# Shaping a nanobody against ribosomal protein bS20

A phenylalanine at the end of a helix stands out in this binding site, a large aromatic ring among smaller nonpolar side chains and scattered charges. It belongs to the target, small ribosomal subunit protein bS20 from Verrucomicrobiota. All structures and changes in binding described here come from computation, not experiment.

Target sequence: MPNTRSAAKQARKSLRKRGYNLKAKKELQQVSRQMREKVASGIKEEAVGFFSQYQSVLDRLVKRGRLTRNAAARRKQRVAKIVFASPSSGEEAAKQG

Starting nanobody: EVQLVESGGGVVQPGGSLRLSCAASGFTFSDYFMSWVRQAPGKGPEWVSSIGRNSPISLYADSVKGRFTISRDNSKNTLYLQMNSLRPEDTALYYCARDTTKSLKSKLSYSSQGTLVTVSS

The two are predicted to dock like this:
Amino acid sequence: MPNTRSAAKQARKSLRKRGYNLKAKKELQQVSRQMREKVASGIKEEAVGFFSQYQSVLDRLVKRGRLTRNAAARRKQRVAKIVFASPSSGEEAAKQG
Amino acid sequence: EVQLVESGGGVVQPGGSLRLSCAASGFTFSDYFMSWVRQAPGKGPEWVSSIGRNSPISLYADSVKGRFTISRDNSKNTLYLQMNSLRPEDTALYYCARDTTKSLKSKLSYSSQGTLVTVSS
């Protein structure tokens, strides 16, 4: 039996880590859904206001090691192009989620 | 006629600083969100930063956060971008852009010229 006390400790640590990862995944899904809802409303100031919060949540997830810097940056750019309308495609950007 | 005229670009070494300006005319500047967008050679446009009109919201792309500062002076109809700790990957044509106050589907106004920033040793 491989060190039963060590195996039990590792199992508890893995379960706690899985719980944190599930919480982070849920938080990311929730903020992404809220961002899509604000975009779907079509009201610029509401979308801009929430985009500030969206960025804060993504930054927090990165700081906690739950989202990579590059993934956060890609998500922020995608949303920014919707919120701050690009000359080539405001409609395209509205479908991000 | 809406006009946006960028200035302040140039050639700088890595680690250097530049301050870009965007002079606006032909509209009520204080009513609009304003943005900086850049386009590197062979790349599509990249959103850099935006600043609000009714609340002091300043937003930045991760690639420039902590190094660039957007600001505006509504009494002078001027948008600014202070660029510090410049890197070669910041090399691009920089445009200021007027956004709309109403709809996410509104057309963005760019200057046709922009101001070129070149960061090289």

Numbering runs sequentially along each chain, without an antibody scheme. The phenylalanine is target F84, and binder W47, S50, L59 and D99 gather around it. Each variant is made from the baseline, the best design so far, and compared with it.

## The CDR loops and the helical face

Q: Binder D99, in CDR3, lies against target F84 and forms a salt bridge with target K44, which binder T100 only grazes. What do D99Y and T100Y do together?

A: The variant is predicted to bind much more weakly, and it cannot be placed reliably on the target. Losing the charge pair and crowding in two rings are both plausible causes, but neither substitution is tested alone.

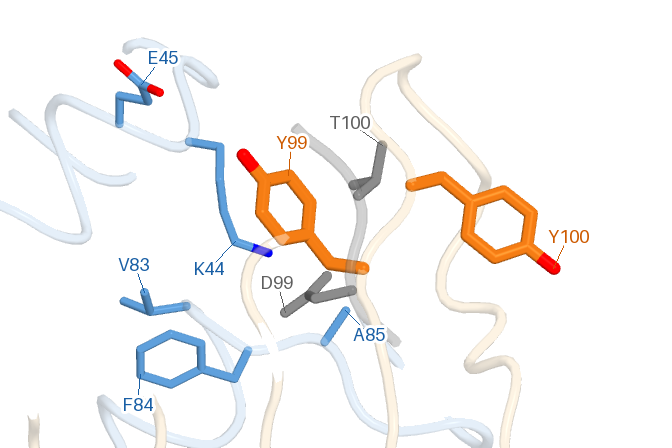
D99Y and T100Y laid onto the earlier pose near target K44, E45 and F84, with old side chains gray, new ones orange and target residues blue. These views use one predicted model apiece and draw its polar contacts as dashes; the text follows the consensus of the predictions, so the two can differ.

Q: Binder I57, in CDR2, rests on target V48. How does I57T fare?

A: Tighter binding is predicted, and I57T joins the baseline. The smaller threonine only brushes V48, but the nanobody shifts and binder L104 gains a backbone-to-backbone hydrogen bond with target G42. The benefit may come from this new seating.

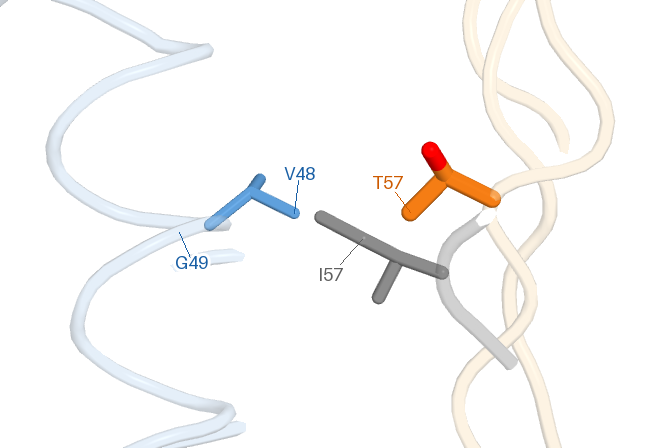
I57T beside target V48 and G49.

Q: Binder K105, in CDR3, has no lasting contact with the target. What follows from K105I?

A: This variant is predicted to bind far more weakly, with no dependable pose, so the baseline keeps its lysine. The contacts do not explain the loss. Swapping a flexible, charged side chain for a branched, nonpolar one might alter the loop's shape in this background.

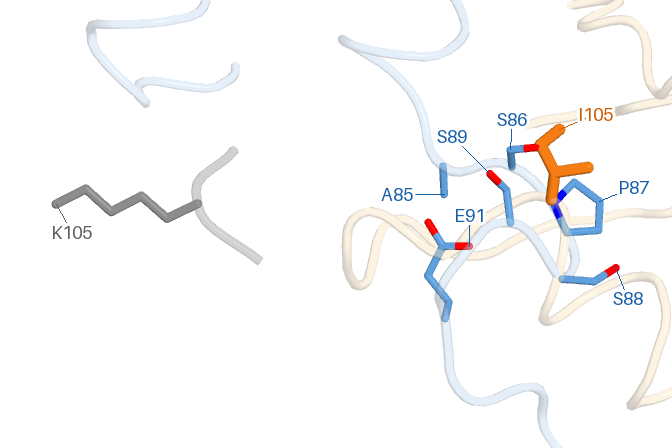
K105I laid onto the earlier pose near target A85, S86, P87 and E91.

Q: Binder S50, at the start of CDR2, sits against target F84. What is the effect of S50Y?

A: Binding is predicted to weaken. Y50 reaches target V48 as well as F84, the backbone of binder Y60 hydrogen-bonds to target Q55, and binder L108 meets target A85 and S86. However, binder F33 loses target V48 and binder L59 loses target F51. The ring seems to displace packing worth more than it adds.

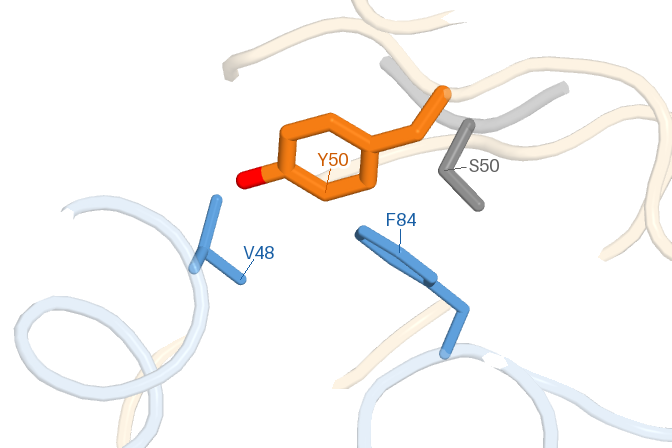
S50Y with target V48 and F84.

Q: Binder L104 nestles among target V39, G42, K44 and V83, with its backbone bonded to that of G42. What happens with L104G?

A: The prediction is much weaker binding, with no trustworthy placement. Glycine can still make backbone hydrogen bonds, but it has no side chain to cover the valines and makes a loop more flexible. Either effect could account for the loss.

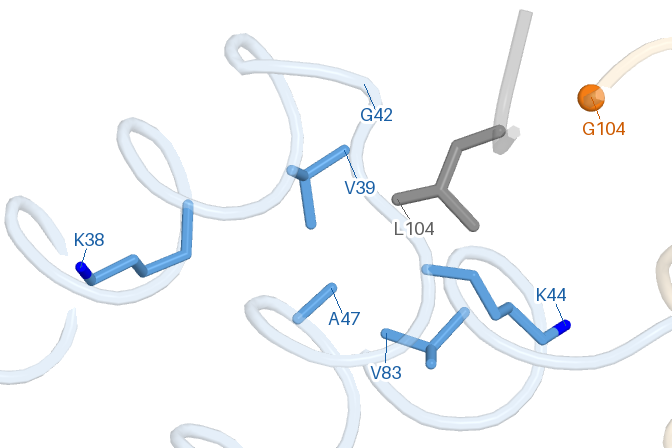
L104G laid onto the earlier pose among target V39, G42, K44, A47 and V83.

Q: Binder S35 lightly touches target F84 and A85, while binder R53 forms a salt bridge with target E45. How does the pair S35I and R53Y compare with the baseline?

A: It is predicted to bind far more weakly and finds no reliable pose. Tyrosine cannot keep the salt bridge, and isoleucine may crowd the space beside F84. This variant cannot separate the two effects.

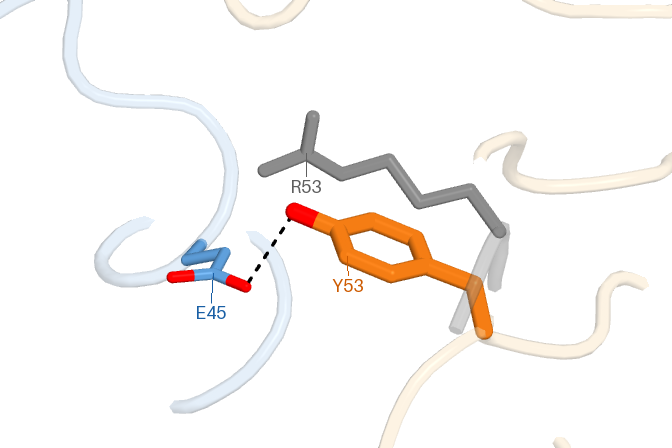
R53Y beside target E45.

## Around target F84 and the tail beyond it

Q: Binder Y110 lies against A94 in the target's tail. What does Y110F, which removes the hydroxyl, do?

A: Predicted binding is about the same, and Y110 stays. F110 touches target G90 instead, suggesting that the ring has no fixed partner and that the hydroxyl adds little in this baseline.

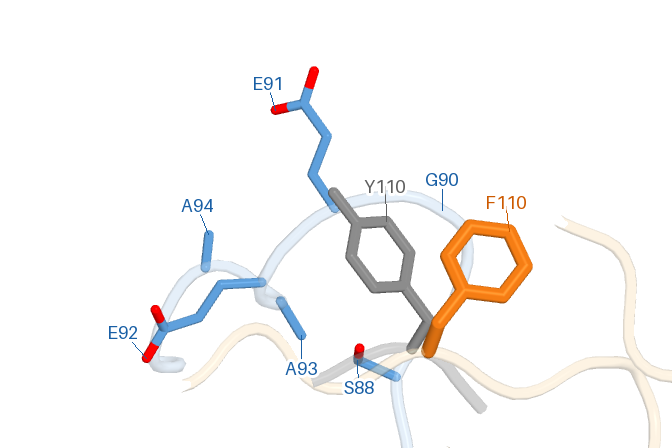
Y110F near target S88 and G90 through A94.

Q: Binder S35 is just within reach of target F84 and A85. What does S35V do by itself?

A: Much weaker binding is predicted, and no convincing complex emerges. Even valine may be too bulky here, or the serine hydroxyl may support the nanobody's own structure. By extension, S35I could have been enough to harm the earlier pair.

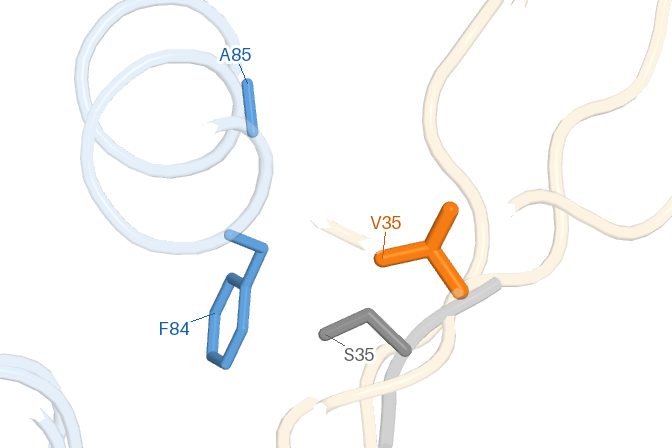
S35V next to target F84 and A85.

Q: Binder S50 still contacts target F84. How does the aliphatic substitution S50L fare?

A: The variant is predicted to bind much more weakly, and its position is uncertain. Leucine often pairs well with phenylalanine, but since both leucine and tyrosine lose to serine, space at this position is probably limited.

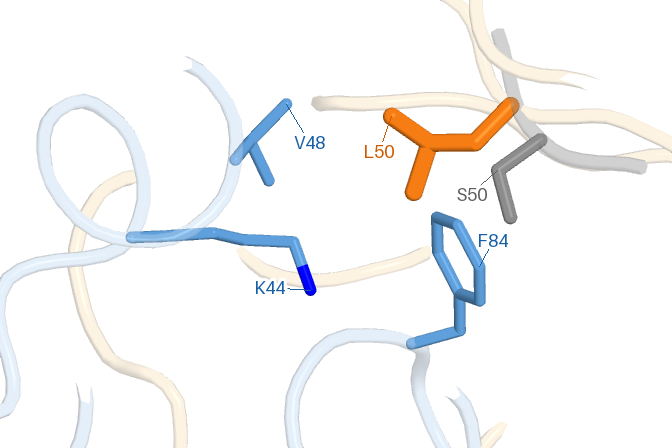
S50L with target K44, V48 and F84.

Q: In the baseline, binder L108 makes no consistent contact with the target. What comes of L108I?

A: Predicted affinity is essentially unchanged, so the substitution is not kept. I108 meets target A85 and binder P45 meets target P87, but these added contacts apparently bring little net benefit.

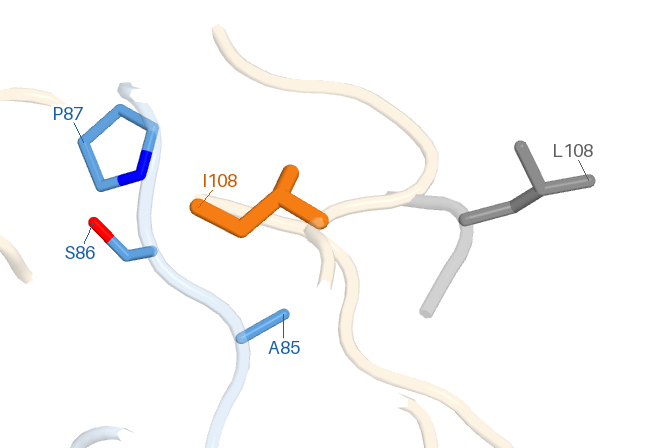
L108I near target A85, S86 and P87, with the old binder laid onto the new pose.

Q: Binder S109 rests against target A85. What is the result of S109D?

A: This one is predicted to bind more weakly. The pose shifts, and D109 holds no regular contact with the target. A carboxylate is costly to shield from water beside an alanine, and repulsion from target E91 may contribute.

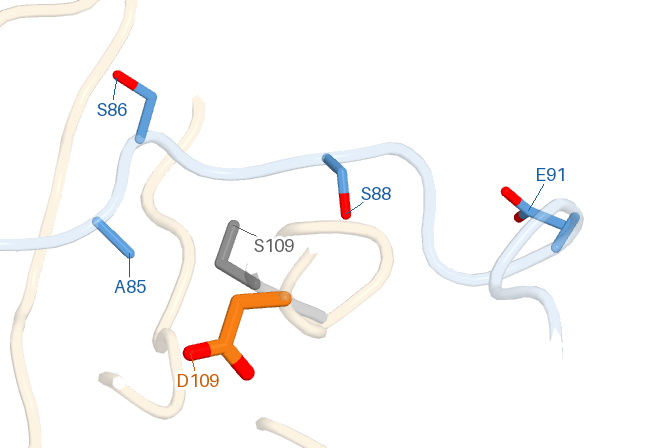
S109D with target A85, S86, S88 and E91.

Q: Binder R98, at the base of CDR3, only skims target A85. What does R98M change?

A: Binding is predicted to stay level, and R98 remains. Methionine skims A85 just as arginine does, so the positive charge seems to matter little to the interface.

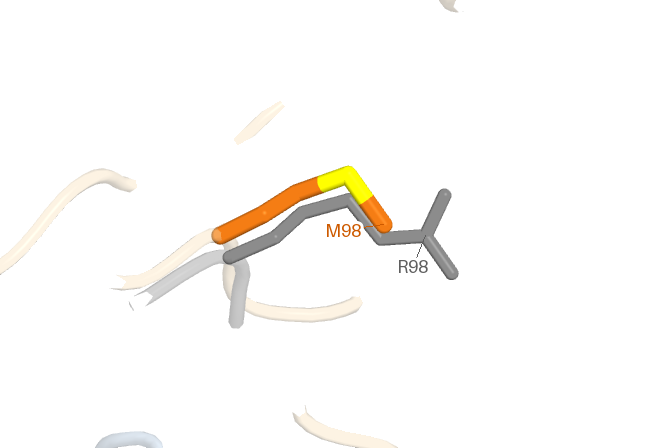
R98M, with no target residue close enough to draw.

Q: Binder L108 still lacks a steady partner on the target. How does the small, polar substitution L108S compare?

A: It is predicted to bind more tightly and becomes the baseline. S108 settles against target A85, while binder Y110 gains contact with target S86 and hydrogen bonds to the backbone of A85 and S86. Isoleucine also reaches A85, without benefit, so serine's advantage may lie in letting this stretch approach the target's backbone.

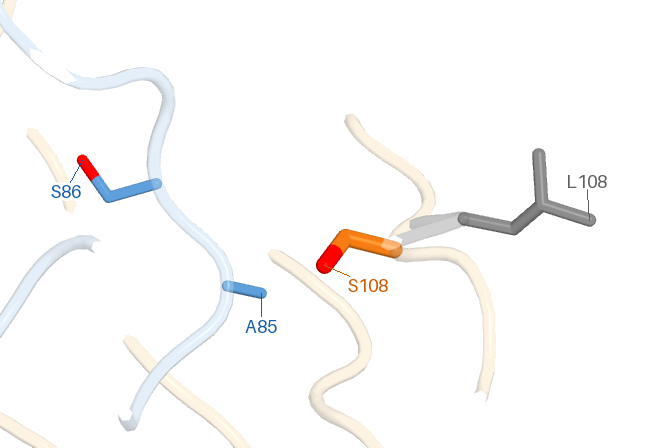
L108S near target A85 and S86, with the old binder laid onto the new pose.

Q: Binder Y110 now lies on target S86 and P87 and hydrogen-bonds to the backbone of A85 and S86. What happens with Y110E?

A: Weaker binding is predicted. E110 finds no stable contact, and binder S108 loses target A85 too. Glutamate has neither a ring to lay against proline nor a donor for backbone carbonyls, which probably loosens this edge.

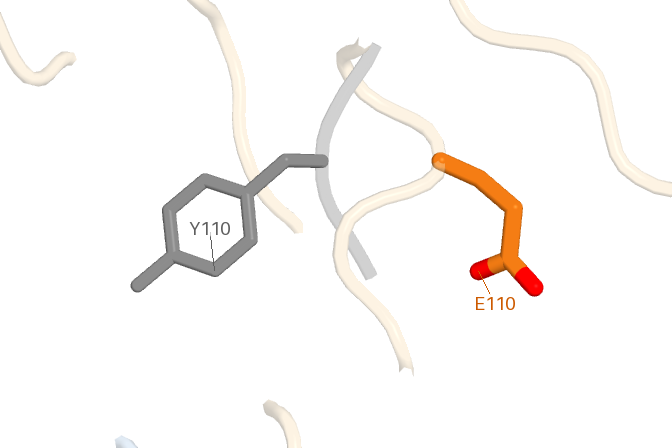
Y110E with the old binder laid onto the new pose and no target residue close enough to draw.

## The middle of CDR3

Q: Binder T100 now hydrogen-bonds to target K44, and binder S103 grazes target G42 and K44. What do T100G and S103R do together?

A: The variant is predicted to bind more tightly, and both substitutions enter the baseline. G100 only brushes K44, R103 lightly touches target S41 through K44, and elsewhere binder K65 gains a salt bridge with target D59. Glycine may let the loop bend, and arginine's charge may suit the helix end near S41, but neither can be credited alone.

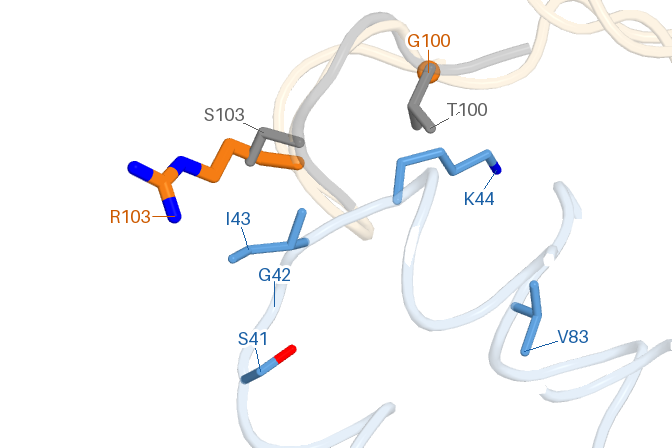
T100G and S103R near target S41, G42, I43, K44 and V83.

Q: In this baseline, binder K105 makes glancing contact with target I82. What does K105I do here?

A: Binding is predicted to tighten, and K105I is carried forward. I105 lies against target A85, while binder D99 gives up its contact and hydrogen bond with that residue. The same substitution was strongly unfavorable before L108S, T100G and S103R were present. The altered loop may now present isoleucine to the alanine's methyl group, though which substitution allows this is unknown.

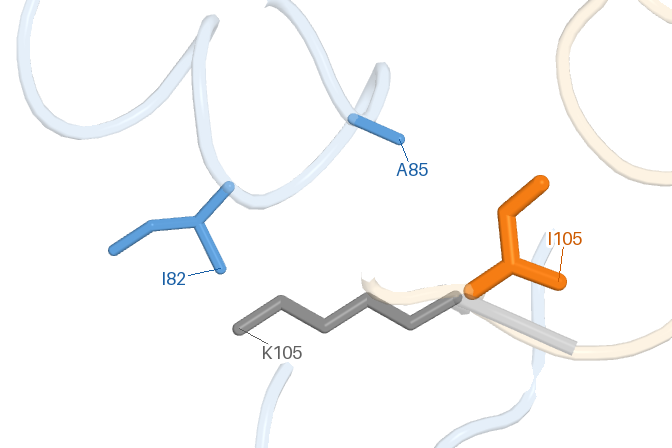
K105I with target I82 and A85.

Q: Binder S106 has only marginal contact with target A85. What is the effect of S106G?

A: The variant is predicted to bind about as tightly as the baseline, which keeps S106. G106 has similarly faint contact with target S86, suggesting that the serine side chain contributes little.

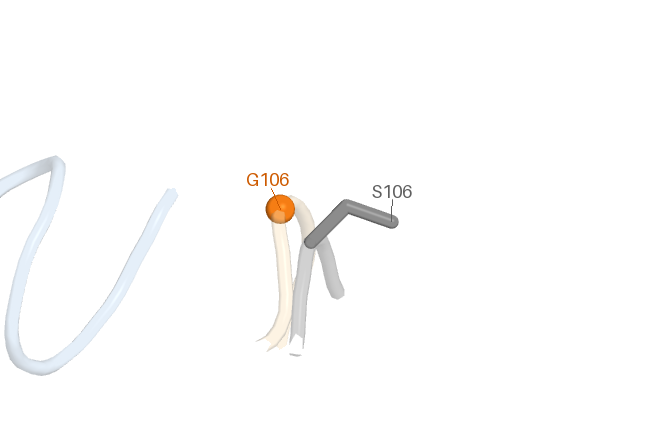
S106G, with no target residue close enough to draw.

## The whole interface

The best design carries I57T, T100G, S103R, K105I and L108S. It is predicted to bind much more tightly than the start, with a confidently modelled interface.

Final nanobody: EVQLVESGGGVVQPGGSLRLSCAASGFTFSDYFMSWVRQAPGKGPEWVSSIGRNSPTSLYADSVKGRFTISRDNSKNTLYLQMNSLRPEDTALYYCARDGTKRLISKSSYSSQGTLVTVSS

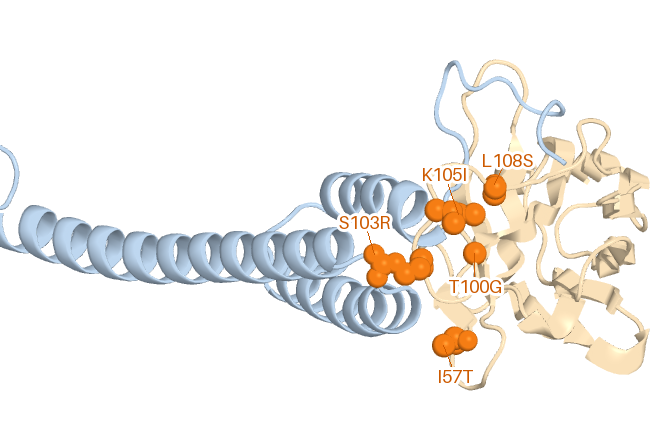
The whole final complex, with the target pale blue, the binder pale orange and side chains that differ from the start as orange spheres.

The predictions favor a binder that surrounds target F84 without crowding it. Binder W47 and L59 supply large nonpolar surfaces there, F33 covers target K44, E45 and V48, and D62 pairs with target K76, although none of these four is varied. Binder positions 35 and 50 do best as small serines, and position 57 prefers threonine to isoleucine.

In CDR3, the models favor leucine at 104 to cover target V39, A47 and V83, and they retain D99 opposite target K44. Binder G100 and R103 are favored as a pair, with R103 hydrogen-bonding to the backbone of target S41 and G42 in the final complex. Target A85 is best met by a small serine at binder 108 and, only in the altered loop, a nonpolar isoleucine at 105. An aromatic ring at binder 110 covers target P87.

The predictions argue against larger side chains at binder 35 and 50, glycine at 104, paired tyrosines at 99 and 100, and acidic residues at 109 and 110.